Client: The target is the putative catalytic core domain-containing protein of the NTP pyrophosphohydrolase MazG family, from Clostridia: MDKKSQEFKNLIYDLANGSLDLAHFPVAESKYVENEYEEGKLCSNLYSEMRDAYDRICTRLGKSDQEDRDVEIIINNLLDIGKYLSMKMYDYGYLFSTNKI

The starting nanobody, numbered sequentially, is: QVQLVETGGGLVQAGGSLRLSCVASGGTSIINAMGWFRQAPGKERDFVAGIIWSSGIKYYQDSVKGRFTISRDNAKNTVYLQMNSLKPEDTAVYYCKAVLYDRFGPVPEEYVWGRGTLVTVSS

Modelled complex:
């Protein structure tokens, strides 16, 4: 698979964020890419803190369904920014690690 | 809370086709991904195919590429596995698996397995 392709980057991202933690995914890359959201890892801990904080905000705002549109926009936009920058950082890493600039 | 029910298994001759279905029901969790695994007698459970629910991106084990097709029906919370050109080595119990997340993204809190459906391919 072309390592510059969006398909390859999606594969690596889905492995790293646990979306493909479908146990024993048979691609070679699964030997090298860890699920960063496994229990006890940094991303898992930060995610848990974020969920807990959202629940506390909703409680203070009196949200019986434990949802708030503005907080969801904040969280989802930050997650989307992180995904975008992760893909860009991959491209920069590839650029600087090869003989081509 | 979320339950997966597989259907479509059975006995088929080599070269034949089967279509497996897996319906997700119950619970309040959102499906992040669904996929199929299989376990032949005396072997470990192996990944067959998977689909990311929101994007529709599909993944296949190399041994089934070109023969098996995974697909989904979002309205029915159903994933399908079309199995063509079946071989005796495809004989296994096929399990559906779902990866669930809350409203903020694909952090799996729970993996859910179906009960499995037997596929037997006679030579």
């Amino acid at each position: 698979m072309d390592k510059k392709s969006q398909e390859f980057k999606n594969l690596i991202y889905d492995l790293a964020n646990g979306s493909l933690d479908l146990a024993h995914f048979p691609v070679a890359e699964s030997k090298y890419v860890e699920n960063e959201y496994e229990e006890g890892k940094l991303c898992s801990n930060l995610y848990s803190e974020m969920r807990d904080a959202y629940d506390r905000i909703c409680t203070r705002l009196g949200k019986s369904d434990q949802e708030d549109r503005d907080v969801e926009i904040i969280i989802n936009n930050l997650l989307d920014i992180g995904k975008y920058l992760s893909m860009k950082m991959y491209d920069y890493g590839y650029l600087f690690s090869t003989n081509k600039i | 809370q979320v339950q997966l029910v597989e259907t479509g298994g059975g006995l088929v001759q080599a070269g034949g086709s089967l279509r497996l279905s897996c319906v997700a029901s119950g619970g309040t969790s959102i499906i992040n991904a669904m996929g199929w695994f299989r376990q032949a007698p005396g072997k470990e459970r192996d990944f067959v195919a998977g689909i990311i629910w929101s994007s529709g991106i599909k993944y296949y084990q190399d041994s089934v590429k070109g023969r098996f097709t995974i697909s989904r029906d979002n309205a029915k919370n159903t994933v399908y596995l079309q199995m063509n050109s079946l071989k005796p080595e495809d004989t296994a119990v096929y399990y559906c698996k779902a990866v669930l997340y809350d409203r903020f993204g694909p952090v799996p809190e729970e993996y859910v397995w179906g009960r499995g459906t037997l596929v037997t391919v006679s030579s």

Consultant: Every structure and outcome here is a computed prediction rather than a measurement.

Client: Are the binder edits I52V, I57F and R103P expected to increase affinity for the target?

Consultant: No, a decrease is expected, so the starting design stays. Its Ile52 rests against target Asp14 and Leu20, and Ile57 against target Asn10. Its Arg103 meets target Tyr54 and hydrogen-bonds to the Gln66 backbone, which proline's side chain cannot do. The variant cannot be placed reliably, leaving the cause open.

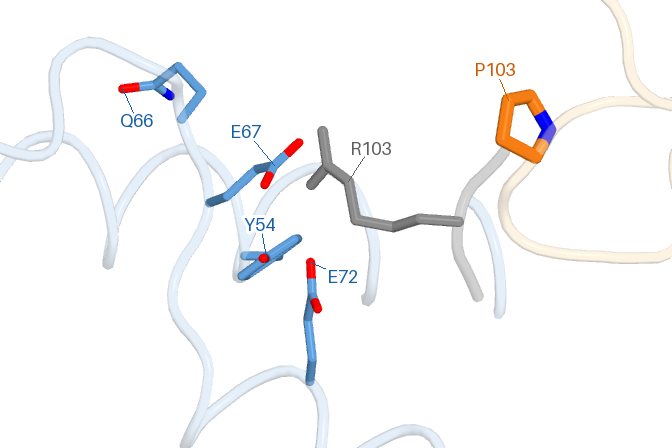
R103P, with the old side chain gray, the new one orange, and target Tyr54, Gln66, Glu67 and Glu72 blue. The close-ups each come from a single predicted structure, whose polar contacts are dashed; some don't hold up in repeat predictions, and the text doesn't count them.

Client: Does the Y59D, F104P, P106L variant show enhanced affinity?

Consultant: No, predicted affinity is diminished. Binder Tyr59 originally contacts target Leu11, Leu20 and Phe25 and hydrogen-bonds to Asp14. In CDR3, Phe104 nestles among target Met50, Arg51, Tyr54, Glu72 and Ile75, while Pro106 makes little contact. No dependable pose emerges, but removing both aromatic rings plausibly sacrifices buried surface.

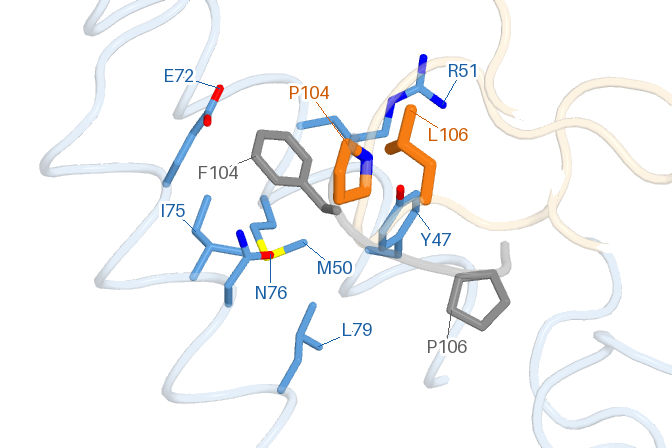
F104P and P106L laid onto the earlier pose, near target Met50, Arg51, Glu72 and Ile75.

Client: Is binding worse or better with I57T, V99Q and Y111F?

Consultant: Neither; it is predicted to be about unchanged, and the edits are not kept. Binder position 57 loses target Asn10, and position 111 its faint contact with target Asp21. Gln99 trades valine's contact with target Leu22 for a hydrogen bond to the Gly18 backbone, perhaps offsetting those losses.

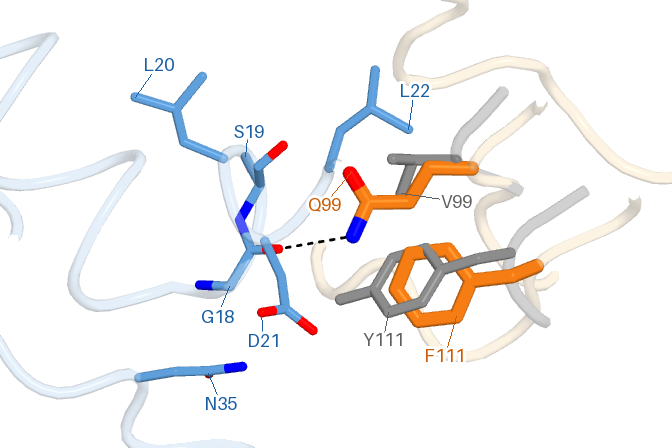
V99Q and Y111F beside target Gly18, Asp21 and Leu22.

Client: What's the binding outcome of I57L, Y101K and E109V?

Consultant: A predicted improvement, and all three carry forward. Leu57 keeps the contact with target Asn10, position 101 has no consistent partner before or after, and Val109 gives up a salt bridge to target Arg51. Binder Arg103 moves from target Tyr54 to Glu67, and binder Tyr111 hydrogen-bonds to the target's Gly18 backbone. These contacts do not clearly explain the gain.

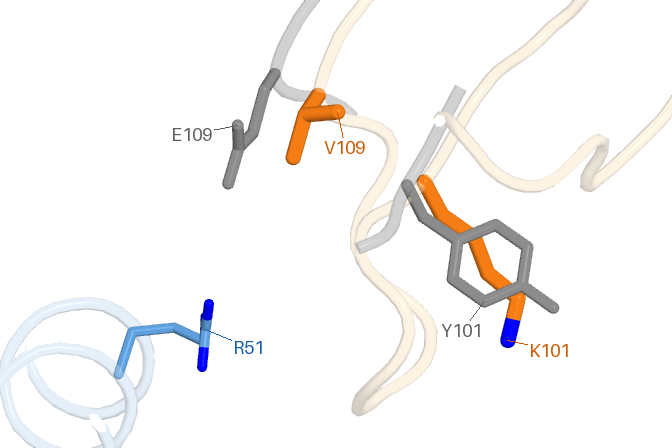
E109V and Y101K with target Arg51.

Client: Are D102S, V107I and P108E expected to increase affinity?

Consultant: No, a decrease is expected. In the best design so far, Asp102 hydrogen-bonds to target Tyr47 and forms a salt bridge with Arg51. Binder Val107 lies against target Tyr37 and Tyr47, and Pro108 against target Asn17 and Gly18. Serine cannot supply aspartate's charge, a possible cause, but the variant's placement is too uncertain to tell.

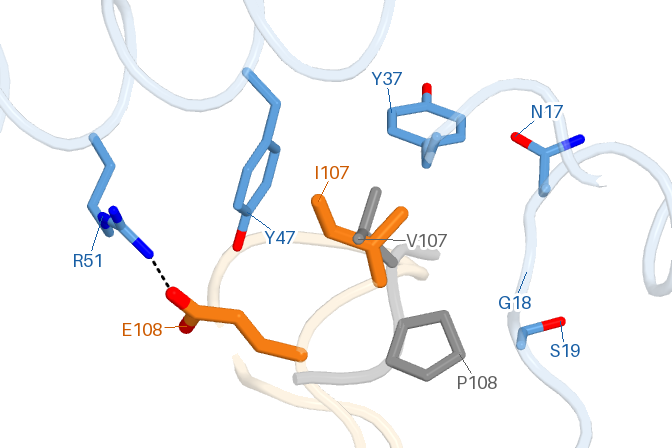
V107I and P108E near target Asn17, Gly18, Tyr37 and Tyr47.

Client: Does the S55A, V99W variant show enhanced affinity over the best design so far?

Consultant: Yes, greatly enhanced in the prediction, and both edits are kept. Ala55 in CDR2 reaches target Leu11, where serine had no stable contact. In CDR3, Val99 touched target Ser19, whereas Trp99 lies against target Asp21, His24 and Phe25 and hydrogen-bonds to Asp21. Tryptophan's broad ring and NH donor seem suited to this aromatic and acidic patch.

The pose also shifts: binder Ala33 gains target Phe25, framework Phe47 moves from target Phe25 to His24, and binder Leu57 leaves target Asn10. The trial does not separate the two edits' contributions.

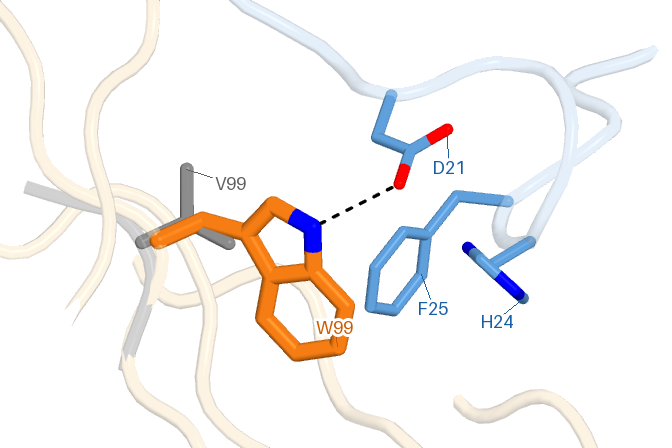
V99W, with the old binder laid onto the new pose, beside target Asp21, His24 and Phe25.

Client: Is binding worse or better with I51R and I52F?

Consultant: Far worse, by prediction. Position 51 only grazes target Phe25 either way. Phe52 keeps target Leu20 and Phe25 and adds Asp14, but binder Leu57 loses target Met1 and Leu11, and binder Asp102 sits less snugly against target Tyr47. The larger ring may displace its neighbors, or arginine may disturb the base of CDR2.

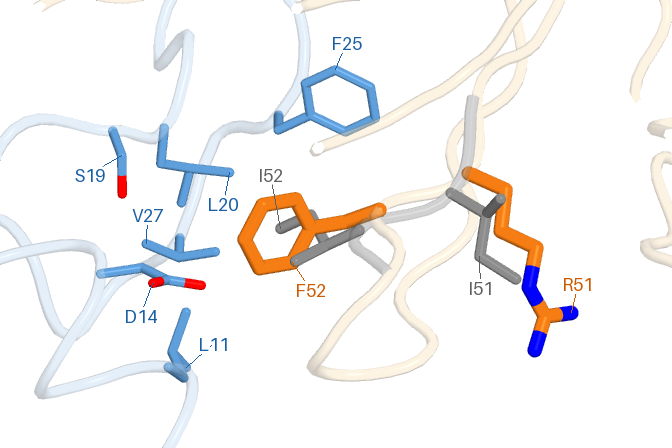
I52F and I51R near target Leu11, Asp14, Leu20 and Phe25.

Client: What's the binding outcome of N32S, G105A and P108L?

Consultant: A computed improvement, so all three are adopted. Ser32 in CDR1 keeps the hydrogen bond to the target's Ser19 backbone, though not the one to its side chain. Gly105 only brushed target Leu79, while alanine's methyl meets target Tyr37 and Tyr47. Leu108 exchanges proline's contact with target Tyr47 for Ser19 and Asp21, and forms a backbone hydrogen bond with target Gly18, plausibly using the NH that proline lacks. Binder Pro106 also gains target Tyr13 and Ser19, and binder Lys101 reaches that serine, suggesting a better seated CDR3.

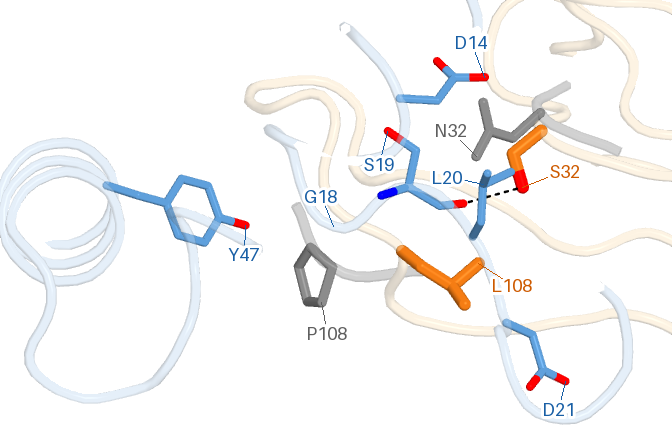
N32S and P108L with target Gly18, Ser19, Asp21 and Tyr47.

Client: Are I52A and A105G expected to increase affinity?

Consultant: No, a large decrease is expected. Ala52 retains target Phe25 but no longer reaches Leu20, and Gly105 loses the close fit against target Tyr37 and Tyr47. Binder Ser32 and Lys101 also loosen from target Ser19. Both edits remove nonpolar bulk, probably leaving gaps.

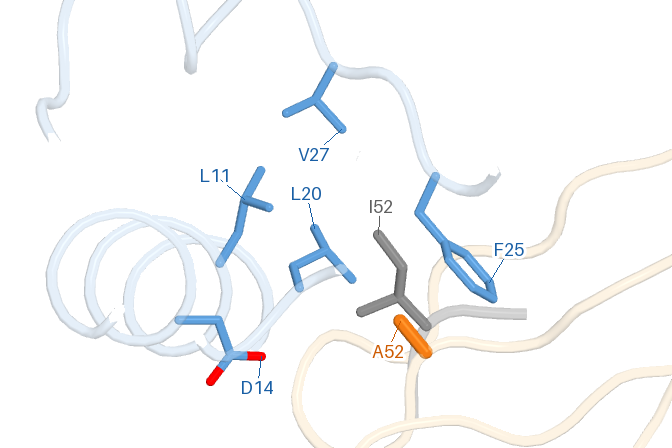
I52A near target Leu11, Leu20 and Phe25.

Client: Does the Y59F, P106K, L108Y variant show enhanced affinity?

Consultant: No, modelled affinity is sharply diminished. Phe59 keeps target Phe25 and Pro26 and adds Val27, so the trouble more likely lies in CDR3. Pro106 fitted against target Tyr13, Asn17 and Tyr37, with a backbone hydrogen bond to Ser19, whereas lysine only skims the surface. Tyr108 loses leucine's hold on target Gly18, Ser19 and Asp21.

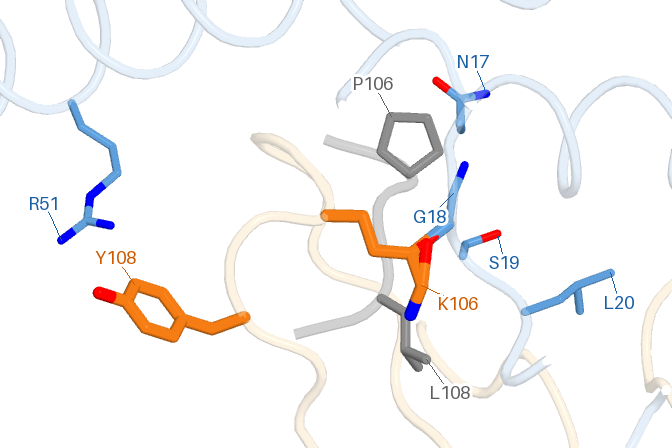
P106K and L108Y, with the old binder laid onto the new pose, near target Asn17, Gly18 and Ser19.

Client: Is binding worse or better with G50P, S54N and D102M?

Consultant: It is predicted to be much worse, with no trustworthy pose to inspect. Beforehand, Ser54 hydrogen-bonds to target Asn10 and Asp14, Asp102 pairs with target Tyr47 and Arg51, and Gly50 lightly touches target Phe25. Methionine removes the charge, asparagine changes the hydrogen-bonding reach, and proline may strain the backbone. Any of these could contribute.

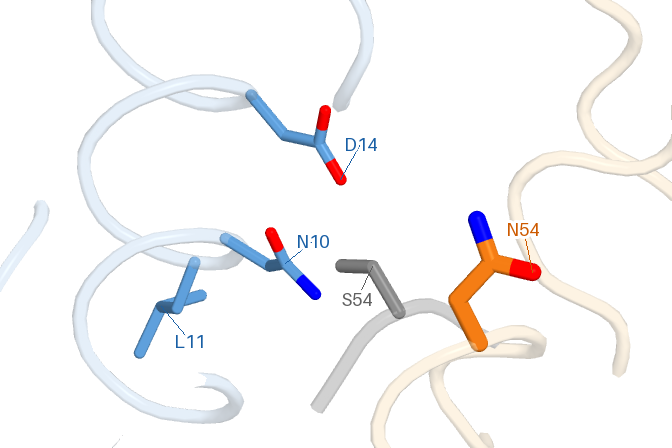
S54N beside target Asn10, Leu11 and Asp14.

Client: What's the binding outcome of I52M and P106Y?

Consultant: A predicted reduction. Met52 adds target Leu11 to Leu20 and Phe25, while Tyr106 swaps target Tyr37 for Leu79 and keeps its other partners. However, binder Ser54 loses its hydrogen bond to target Asp14, and binder Ser32 loosens from target Ser19. The larger side chains may gain contacts at the expense of others nearby.

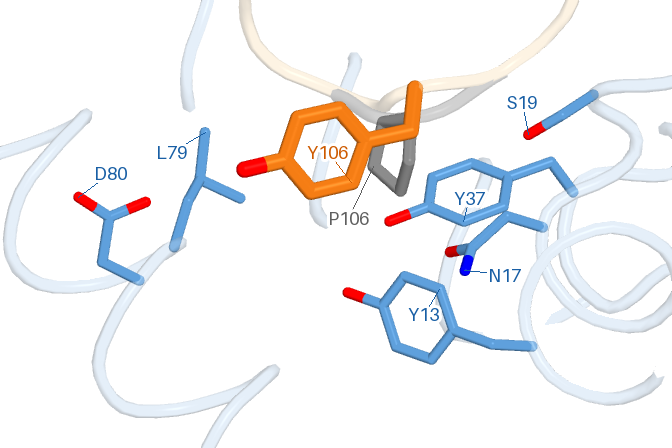
P106Y among target Tyr13, Asn17, Tyr37 and Leu79.

Client: Are A105G, L108P and E110D expected to increase affinity?

Consultant: No, a decrease is expected. Gly105 gives up target Tyr37 and Tyr47, and Pro108 loses the backbone bond to target Gly18 along with the Ser19 and Asp21 contacts. Neither acid at position 110 engages the target consistently, so the two reversions are the likelier cause.

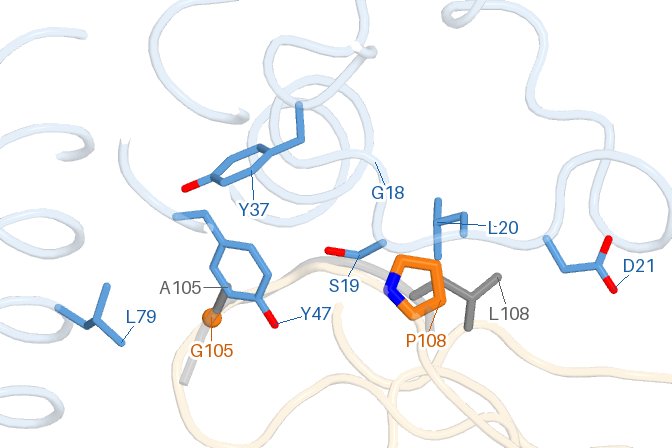
L108P and A105G near target Gly18, Ser19, Tyr37 and Tyr47.

Client: Does the S32N, A55S, A105G variant show enhanced affinity?

Consultant: No, it is diminished in the prediction. Asn32 still holds target Ser19, and Ser55 still meets target Leu11. Gly105 again loses the target's Tyr37 and Tyr47, and binder Pro106 loses target Tyr13, as in both earlier trials containing A105G. That points toward alanine helping to seat the loop, though it is not changed alone.

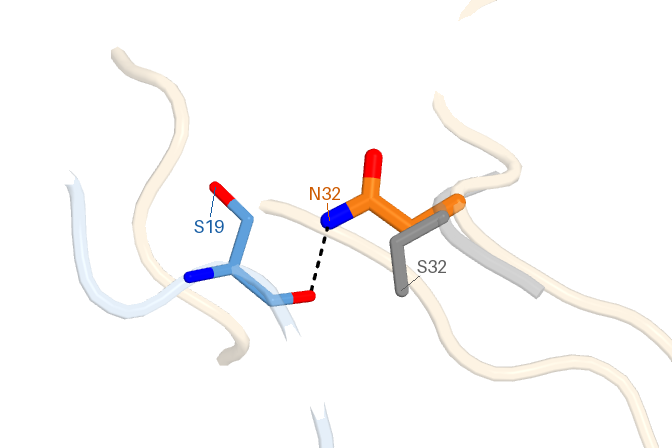
S32N beside target Ser19.

Client: Is binding worse or better with A55S, W99Y and L108P?

Consultant: Far worse, as modelled. Tyr99 keeps contact with target Asp21 and Phe25 but loses His24 and the Asp21 hydrogen bond, suggesting that a smaller aromatic only partly replaces tryptophan. Ser55 slackens against target Leu11, Pro108 disengages, and binder Ala105 loses target Tyr37, so the cost may be shared.

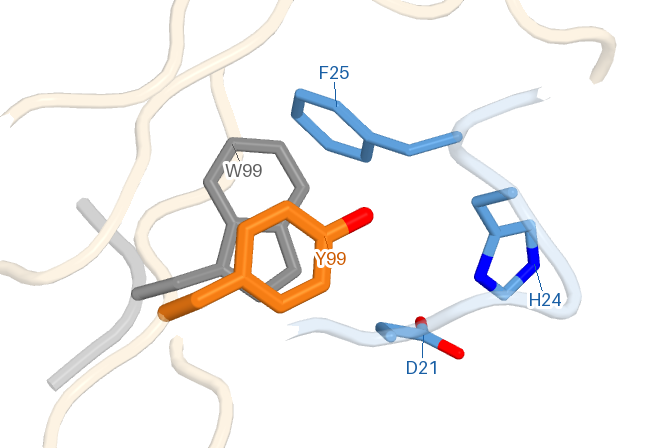
W99Y with target Asp21, His24 and Phe25.

Client: What's the binding outcome of S32V, Y59S and P106V?

Consultant: A large predicted reduction. Val32 touches target Ser19 but lacks the hydroxyl to bond to its backbone. Ser59 gains a hydrogen bond to the target's His24 backbone while losing Pro26, and Val106 trades target Tyr13 for Leu79. Binder Leu57 also loses target Met1 and Leu11, so the fit appears to suffer in all three loops.

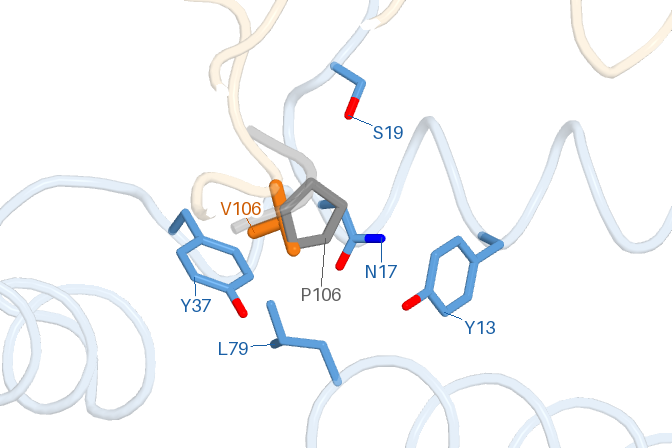
P106V among target Tyr13, Asn17, Tyr37 and Leu79.

Client: Which design is best overall?

Consultant: The one carrying N32S, S55A, I57L, V99W, Y101K, G105A, P108L and E109V. It has a confidently modelled interface and is predicted to bind far better than the start: QVQLVETGGGLVQAGGSLRLSCVASGGTSIISAMGWFRQAPGKERDFVAGIIWSAGLKYYQDSVKGRFTISRDNAKNTVYLQMNSLKPEDTAVYYCKAWLKDRFAPVLVEYVWGRGTLVTVSS

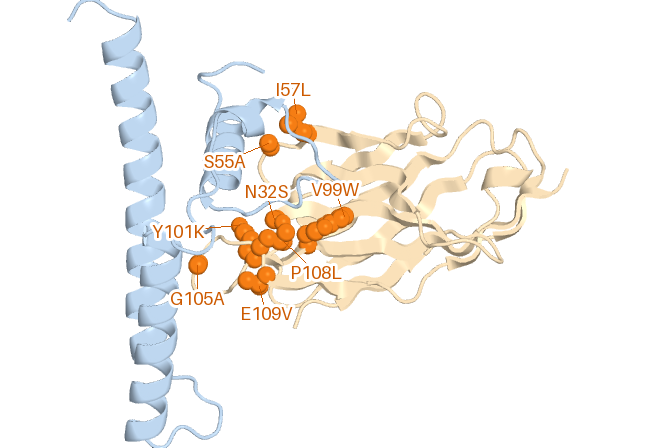
The final complex, with the target pale blue, the binder pale orange, and side chains that differ from the start as orange spheres.

Client: What does this target want from a binder?

Consultant: Since the edits come in groups, individual preferences are inferences. Along the target's loop from Gly18 to Pro26, the predictions favor tryptophan at binder position 99, leucine with its available backbone NH at 108, a small hydrogen-bonding residue at 32, isoleucine at 52 and an aromatic at 59. Nearby, they favor nonpolar Ala55 and Leu57 against target Leu11, with binder Ser54 bonding to target Asn10 and Asp14.

For the rest of CDR3, they favor an acid at 102 facing target Arg51, arginine at 103 facing target Glu67 and Glu72, and phenylalanine at 104 between the target's helices. Compact Ala105 and Pro106 suit the patch formed by target Tyr13, Tyr37 and Tyr47.

They disfavor combinations that shrink or enlarge position 52, remove the charge at 102 or the ring at 104, replace Pro106, or restore glycine at 105 or proline at 108.